# Side-chain swaps in a nanobody against a DUF4469 protein

The target was a DUF4469 domain-containing protein from Gemmatimonadota.

Target sequence: MFQHVWLSNFPAVYPRTHLVLRVRGRRTEIGMHTIRIRFVDEAGTELLGGEGTVQFGEPPAGVVDVEAGAVLVFDVPLPRPGAYAFEISLDGEVASRVALTAGYPQQLGEEKRER

Starting nanobody, numbered sequentially: QVQLQESGGGLVQAGGSLRLSCAVSGIILSIYNWYWYRQAPGKQRELVAIITTAGITFYADSAKGRFTISRDNTKNTVYLQMDNLKPEDTAVYYCNAYKDEDDYWGQGTQVTVSS

Backbone model:
């Protein structure tokens, strides 16, 4: 889940941002796959990036899809208010984007309930 | 009490190797996600590597191909093997255990890579 982040000063680092991944594929894709994550600003500049592997395991009988999940926790750099995103690629193809907006506090004291 | 204690840092020439250890007490190692972070003087703390409860690993681009995170549940220790070290790897390295709302940090070990 992604959120808005409200901070009093920039540049900043937002600690302990959770990226929850749930990736699905066809049964023919059981096995190890490469996941790449980029955290980008609104101009597309990569602020943080990395790469790992994900294992698609055997699905239940009769189910043709495979899936894998992970929770990754990052300290994300936020040099300025604005729009950011996590770009998630599976085997070299962008599979998802998760938006994050950073700004100054307004009348909302609710920081998001999340993480 | 939960304690994470890093060791294995030191001075090494570029191209060399070090193995960092994070000795763990007070928690069961296998039920936490484990992280190595680093922070160089004047820079923001950055993620280096993750090993999840399922054993999935993830590496920041700066570490991929050179560093390996692992854990040994029988010795209650998490490791970071660092090969082909470069001067830009000079930093204090921290191990971190995270699960739900538990967020435990070690005190850090200094790694200095000379050119």
């Amino acid at each position: 889940m992604f959120q808005h982040v409200w901070l009093s000063n920039f540049p900043a680092v937002y600690p302990r941002t959770h990226l929850v991944l749930r990736v699905r594929g066809r049964r023919t894709e059981i096995g190890m796959h490469t996941i790449r994550i980029r955290f980008v600003d609104e101009a597309g500049t990569e602020l943080l990036g990395g790469e790992g592997t994900v294992q698609f395991g055997e699905p239940p009988a009769g189910v043709v899809d495979v899936e894998a999940g992970a929770v990754l926790v990052f300290d994300v750099p936020l040099p300025r208010p604005g729009a950011y995103a996590f770009e998630i690629s599976l085997d070299g193809e962008v599979a998802s984007r998760v938006a994050l907006t950073a700004g100054y506090p307004q009348q909302l004291g609710e920081e998001k309930r999340e993480r | 009490q939960v304690q994470l204690q890093e060791s294995g840092g030191g001075l090494v020439q570029a191209g060399g190797s070090l193995r960092l250890s994070c000795a763990v007490s007070g928690i069961i190692l296998s039920i936490y996600n484990w992280y190595w972070y680093r922070q160089a003087p004047g820079k923001q703390r950055e993620l280096v590597a993750i090993i999840t409860t399922a054993g999935i690993t993830f590496y920041a681009d700066s570490a991929k191909g050179r560093f390996t995170i692992s854990r040994d549940n029988t010795k209650n220790t998490v490791y970071l093997q660092m090969d082909n070290l470069k001067p830009e790897d000079t930093a204090v390295y921290y191990c971190n255990a995270y699960k739900d709302e538990d967020d435990y940090w070690g005190q850090g070990t200094q790694v200095t890579v000379s050119s």

All structures and binding effects here were computed rather than measured, so they may be mistaken.

## Round 1

T57S/F58E in CDR2 and Y98R in CDR3 gave a large predicted loss against the starting design, which remained the reference. No reliable binding mode emerged. The binder's Phe58 had rested against target Ile37, Leu72 and Phe74, a greasy patch likely to resist glutamate. Arg98 may also have been repelled by target Arg16.

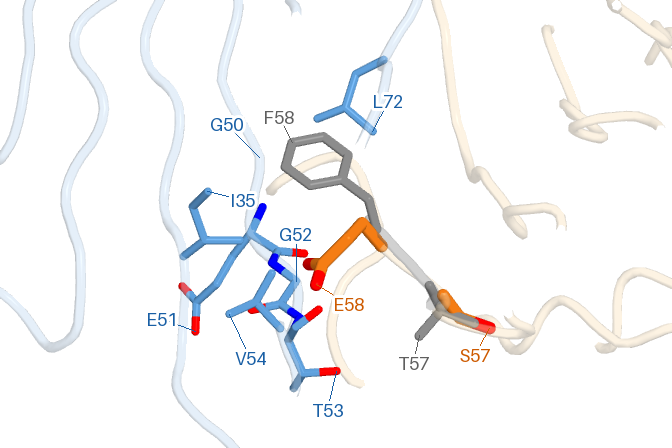
F58E and T57S overlaid on the earlier pose near target Thr53 and Leu72, with old side chains gray, new ones orange and target residues blue. Here and below, any dashes link polar atoms that lie close in one sampled model; the text counts only contacts that most of the models share.

## Round 2

With I50L (CDR2) and N96S (CDR3), predicted affinity was essentially unchanged, and the reference stood. The binder's Ile50 had leaned on target Leu72, whereas leucine only grazed Leu72 and Phe74. Serine, small and polar like asparagine, preserved position 96's hydrogen bond to target Arg16.

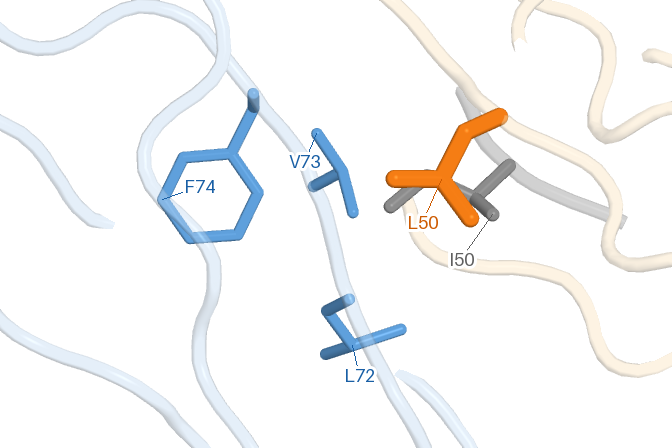
I50L beside target Leu72, Val73 and Phe74.

## Round 3

Predicted affinity decreased sharply with F58H/N96F/Y98L, and the swaps were dropped. The complex could not be modelled reliably. Histidine offered a more polar ring to the hydrophobic patch, while the binder's Phe96 and Leu98 lacked the groups that had hydrogen-bonded to target Arg16 and His18. Any of these could have contributed.

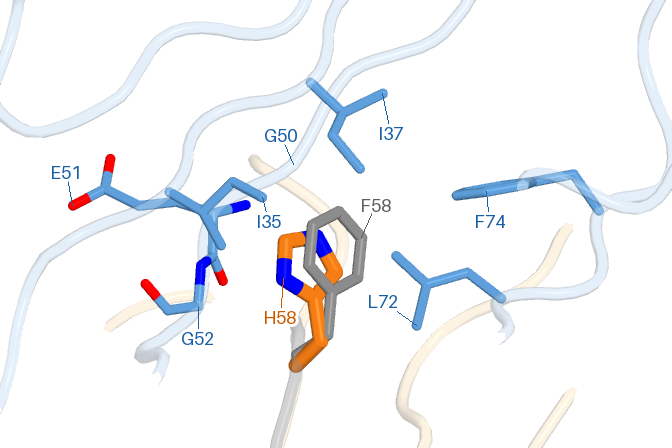
F58H overlaid on the earlier pose near target Ile37, Leu72 and Phe74.

## Round 4

T57Y/Y98E produced a predicted gain and became the reference. The binder's Tyr57 kept the main-chain hydrogen bond to target Thr53. Glu98 gave up tyrosine's contacts with target His18 but still lay against Val73, and its charge plausibly suited nearby Arg16, though no salt bridge appeared. Elsewhere, binder Tyr35 gained a hydrogen bond to target Val73's backbone, and binder Ile56 met target Ala70.

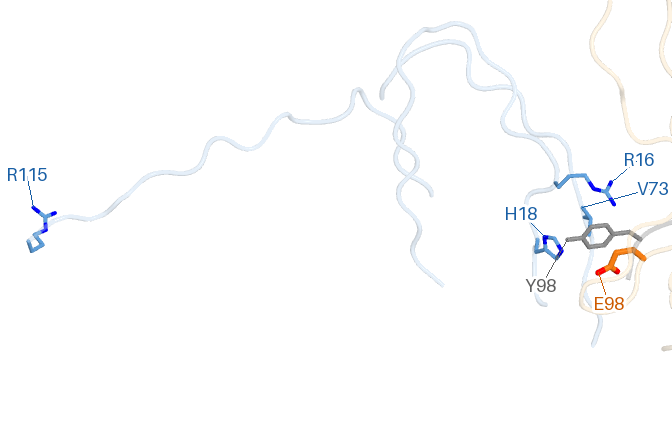
Y98E with target Arg16, His18 and Val73.

## Round 5

Y35V in CDR1, with I56L/Y57H in CDR2, left predicted affinity about level, so the reference stayed. Valine lost the binder tyrosine's hydrogen bonds to the backbone of target Val71 and Val73, and binder Trp105 left target Arg16. Perhaps in compensation, binder Leu56 added contacts with target Thr53 and Leu72, and binder Asn33 bonded to Val71's backbone.

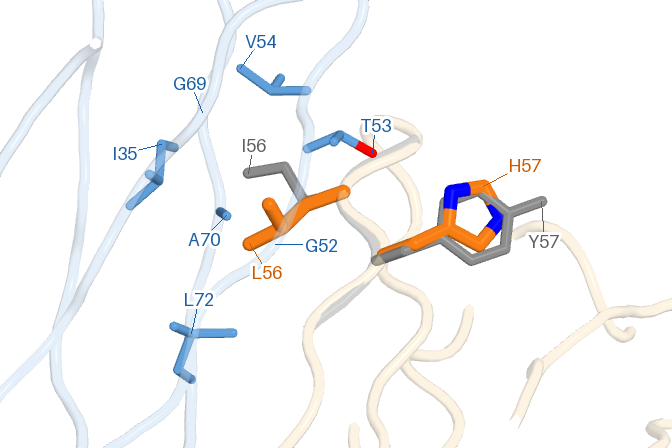
I56L and Y57H near target Thr53, Val54, Ala70 and Leu72.

## Round 6

The CDR2 pair Y57H/Y59R brought no appreciable predicted change and was not kept. Both positions retained their main-chain hydrogen bonds, to target Thr53 and Glu51 respectively. Such bonds need no particular side chain, which may explain the tolerance, although the binder's Lys64 lost its salt bridge to Glu51.

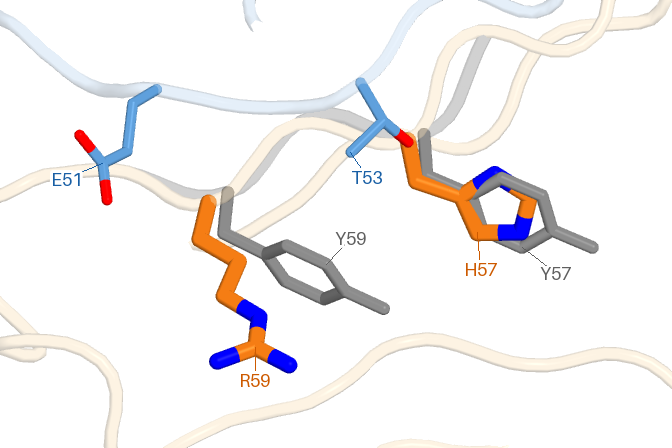
Y57H and Y59R alongside target Glu51 and Thr53.

## Round 7

Y35W/A54D/I56L led to a predicted loss, leaving the reference in place. In CDR2, Asp54 gained a hydrogen bond to target Gly69's backbone, and Leu56 traded target Val54 for Ile35. The binder's Trp35 still touched target Val73, but without tyrosine's hydrogen bonds. Its bulk may have disturbed its neighbours: binder Asn96 and Trp105 lost target Arg16, and binder Glu98 lost Val73.

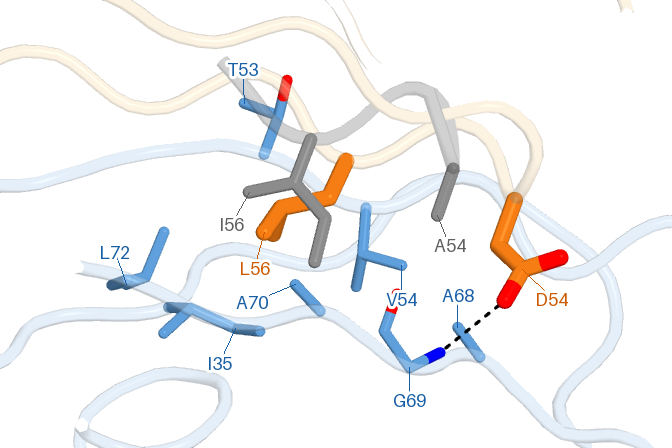
I56L and A54D near target Ile35, Gly69 and Ala70.

## Round 8

A large predicted loss followed T52R/Y59F/D103N, which was discarded. The variant had no dependable placement on the target. In CDR3, asparagine removed the charge behind Asp103's salt bridge to target Arg16. In CDR2, a long, charged arginine may have fitted poorly where Thr52 had sat against target Ala70.

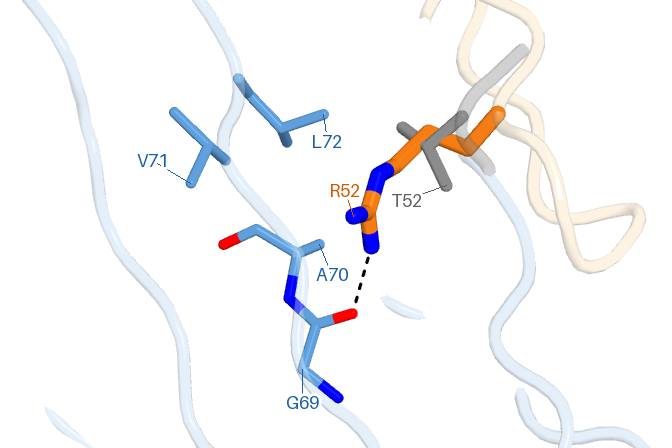
T52R near target Gly69, Ala70 and Leu72.

## Round 9

Under Y35R/Y57R, predicted affinity decreased, and the reference held. With no trustworthy model of the complex, the cause was uncertain. The binder's Tyr35 had covered target Val73, so arginine would have brought positive charge to a nonpolar spot near target Arg16.

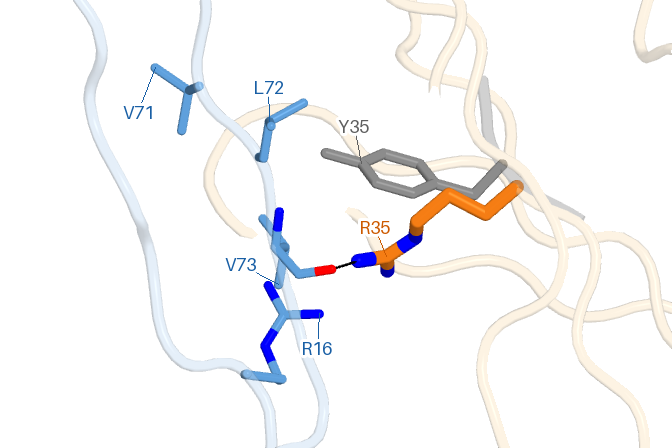
Y35R with target Arg16, Val71 and Val73.

## Round 10

Y59F/N96V also gave a predicted loss and was set aside. Again the binding mode was unresolved. Phenylalanine could in principle have kept binder Tyr59's main-chain bond to target Glu51, whereas valine could not replace binder Asn96's side-chain bond to target Arg16. That made position 96 a plausible, unproven cause.

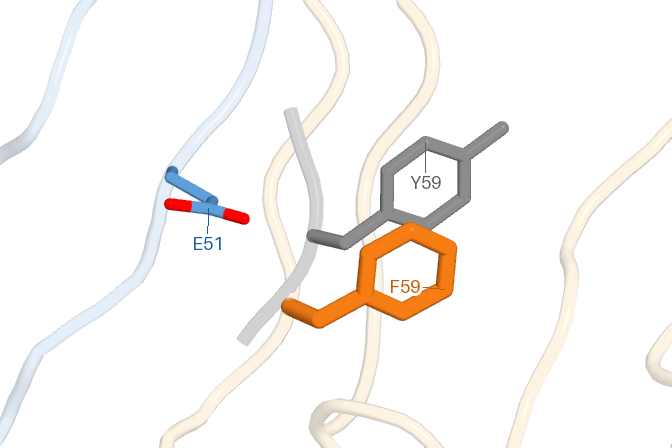
Y59F next to target Glu51.

## Round 11

Predicted affinity increased with F58L/Y59W/E101D, making it the new reference. The binder shifted on the target. Its Trp59 made a main-chain bond to target Gly49 instead of Glu51 and lay across Gly49, Gly50 and Glu51. Glycines leave a strand's backbone exposed, which probably suited the broad, flat ring.

The smaller Leu58 kept target Ile37 and Gly50 but released Glu51 and Phe74. The binder's framework Tyr37 moved its hydrogen bond from the backbone of target Val73 to that of Asp75, while Asp101 in CDR3 made no lasting contact.

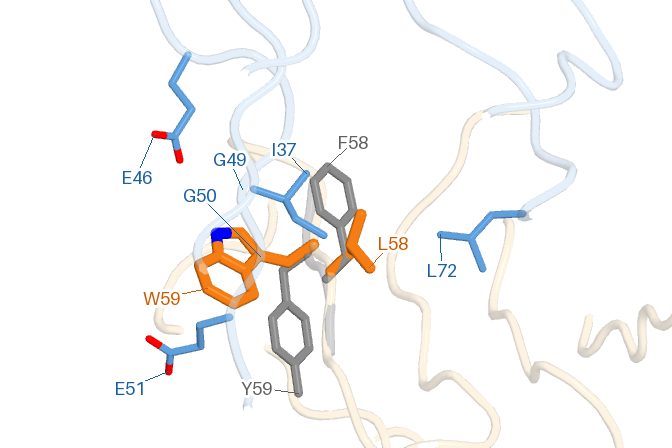
F58L and Y59W near target Ile37, Gly49, Gly50 and Glu51, with the old binder overlaid on the new pose.

## Round 12

I50R/E98D/D103N caused a steep decrease in predicted affinity and was not adopted. No credible complex was found. Arginine put charge where binder Ile50 had touched target Phe74, aspartate shortened the side chain resting on target Val73, and asparagine again ruled out position 103's salt bridge to target Arg16.

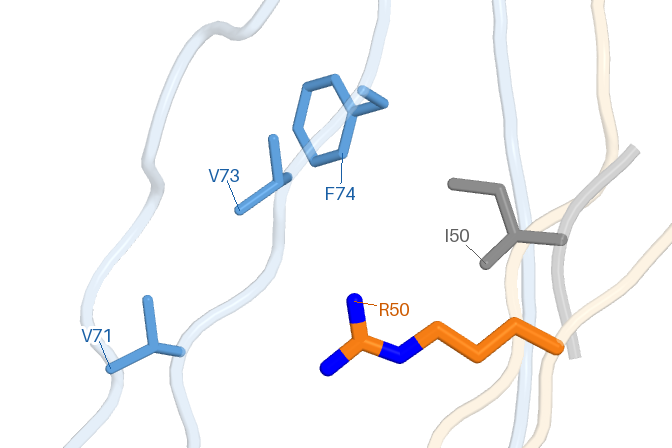
I50R near target Val73 and Phe74.

## Round 13

Y35I/K99R delivered a predicted gain and took over as the reference. The contacts did not explain it. The binder's Ile35 only brushed target Val73 and Phe74, giving up tyrosine's packing and hydrogen bond, and CDR3 position 99 had no persistent contact before or after. In the framework, Tyr37 lost a hydrogen bond to target Arg16, but Arg45 was no longer close to that like charge, possibly easing repulsion.

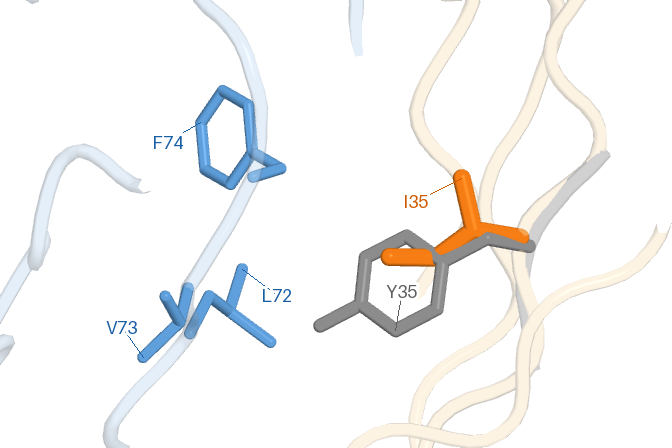
Y35I beside target Leu72, Val73 and Phe74.

## Round 14

I28T/N33D in CDR1 and G55D in CDR2 increased predicted affinity, and all were carried forward. The binder's Thr28 had no steady contact, Asp33 skimmed target Val71 and Leu72, and Asp55 skimmed target Glu51 and Gly52. The benefit may have been indirect, since binder Leu58 now reached target Phe74 and binder Glu98 formed a salt bridge with target Arg16.

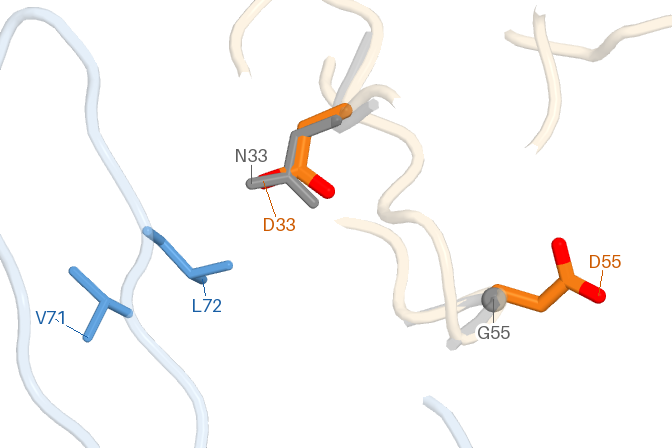
N33D and G55D, shown with target Val71 and Leu72.

## Round 15

L29I/W59Y registered a predicted loss, so the reference was retained. Position 29 in CDR1 made no stable contact either way. The binder's Tyr59 kept the main-chain bond to target Gly49 but lost tryptophan's packing over Gly49, Gly50 and Glu51. That was the likelier cause, despite a new contact between binder Leu58 and target Leu48.

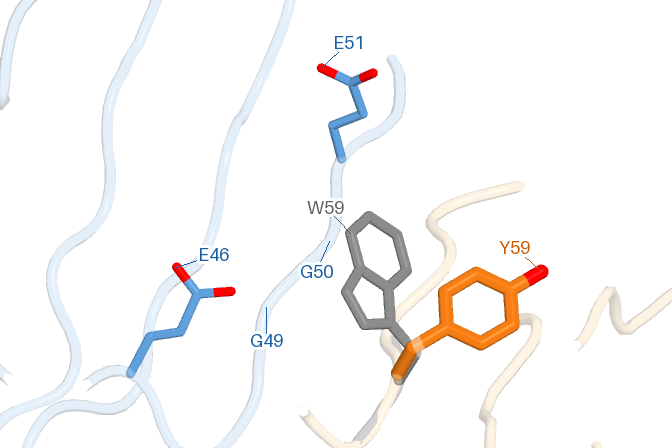
W59Y by target Gly49, Gly50 and Glu51.

## Round 16

For I35L/W59N, the predicted loss was large, and neither swap was kept. The binder's Leu35 sat more firmly on target Phe74 than isoleucine had. Asn59 preserved the main-chain bond to target Gly49 but no longer covered that strand, suggesting again that this pose depended on the large ring.

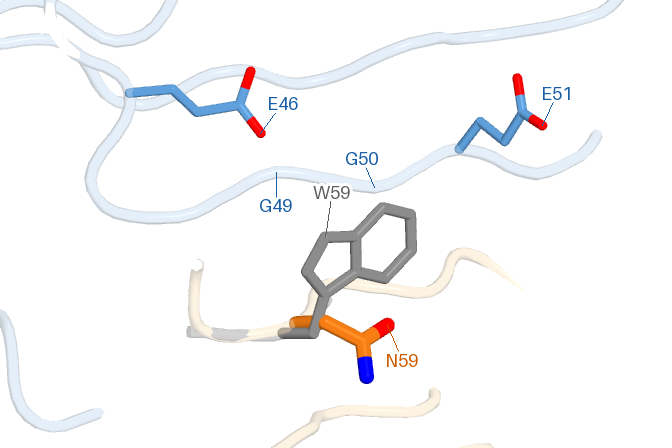
W59N by target Gly49, Gly50 and Glu51.

## Round 17

Predicted affinity decreased heavily with I35F/L58Y/D103Y, and the reference stayed. The binder could not be positioned with any certainty. Larger rings at its positions 35 and 58 may have crowded the surface around target Phe74 and Ile37, while tyrosine at 103 could not form aspartate's salt bridge to target Arg16.

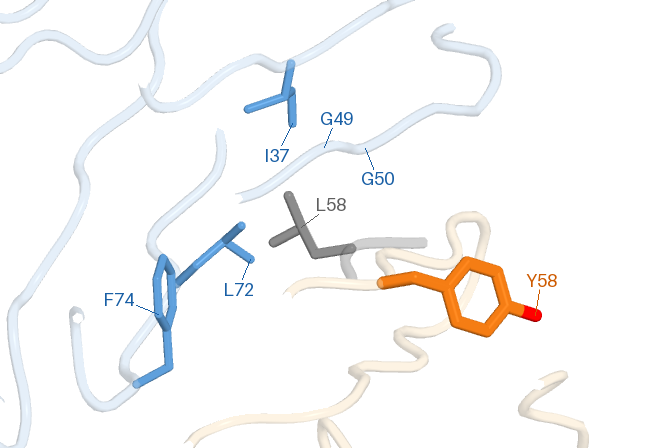
L58Y overlaid on the earlier pose near target Ile37, Gly50 and Phe74.

## The best design and what the target wants

The round 14 design was best overall, with a large predicted gain over the start and a confidently modelled interface. It carried I28T/N33D/Y35I/G55D/T57Y/F58L/Y59W/Y98E/K99R/E101D.

Final sequence: QVQLQESGGGLVQAGGSLRLSCAVSGITLSIYDWIWYRQAPGKQRELVAIITTADIYLWADSAKGRFTISRDNTKNTVYLQMDNLKPEDTAVYYCNAERDDDDYWGQGTQVTVSS

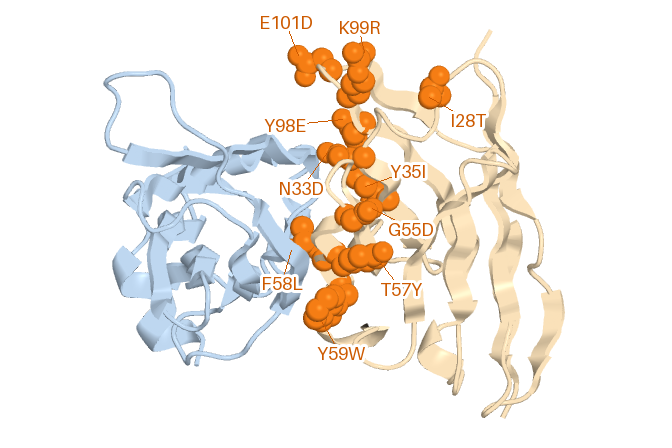
The final complex, with the target pale blue, the binder pale orange and side chains that differ from the start as orange spheres.

Since swaps always came in groups, individual preferences remain inferences. The predictions favored a CDR2 paired backbone to backbone with the target's strand, binder Tyr57 to Glu51 and binder Trp59 to Gly49, with tryptophan covering the glycines. They also favored nonpolar side chains at binder positions 47, 50, 56 and 58, facing target Leu48, Phe74, Ile35 and Ile37.

Around target Arg16, they favored acidic CDR3 residues: Glu98, Asp101 and Asp103 all formed salt bridges to it in the final model. The binder's framework contributed too, with Tyr37 and Arg45 on target Asp75, Gln44 on target Val13, and Lys64 on target Glu46.

The predictions argued against replacing the binder's Asp103, shrinking Trp59 in the final pose, or putting charged or polar groups at 50 or 58. At binder position 35, isoleucine and valine were tolerated, while leucine, phenylalanine, tryptophan and arginine appeared only in predicted losses.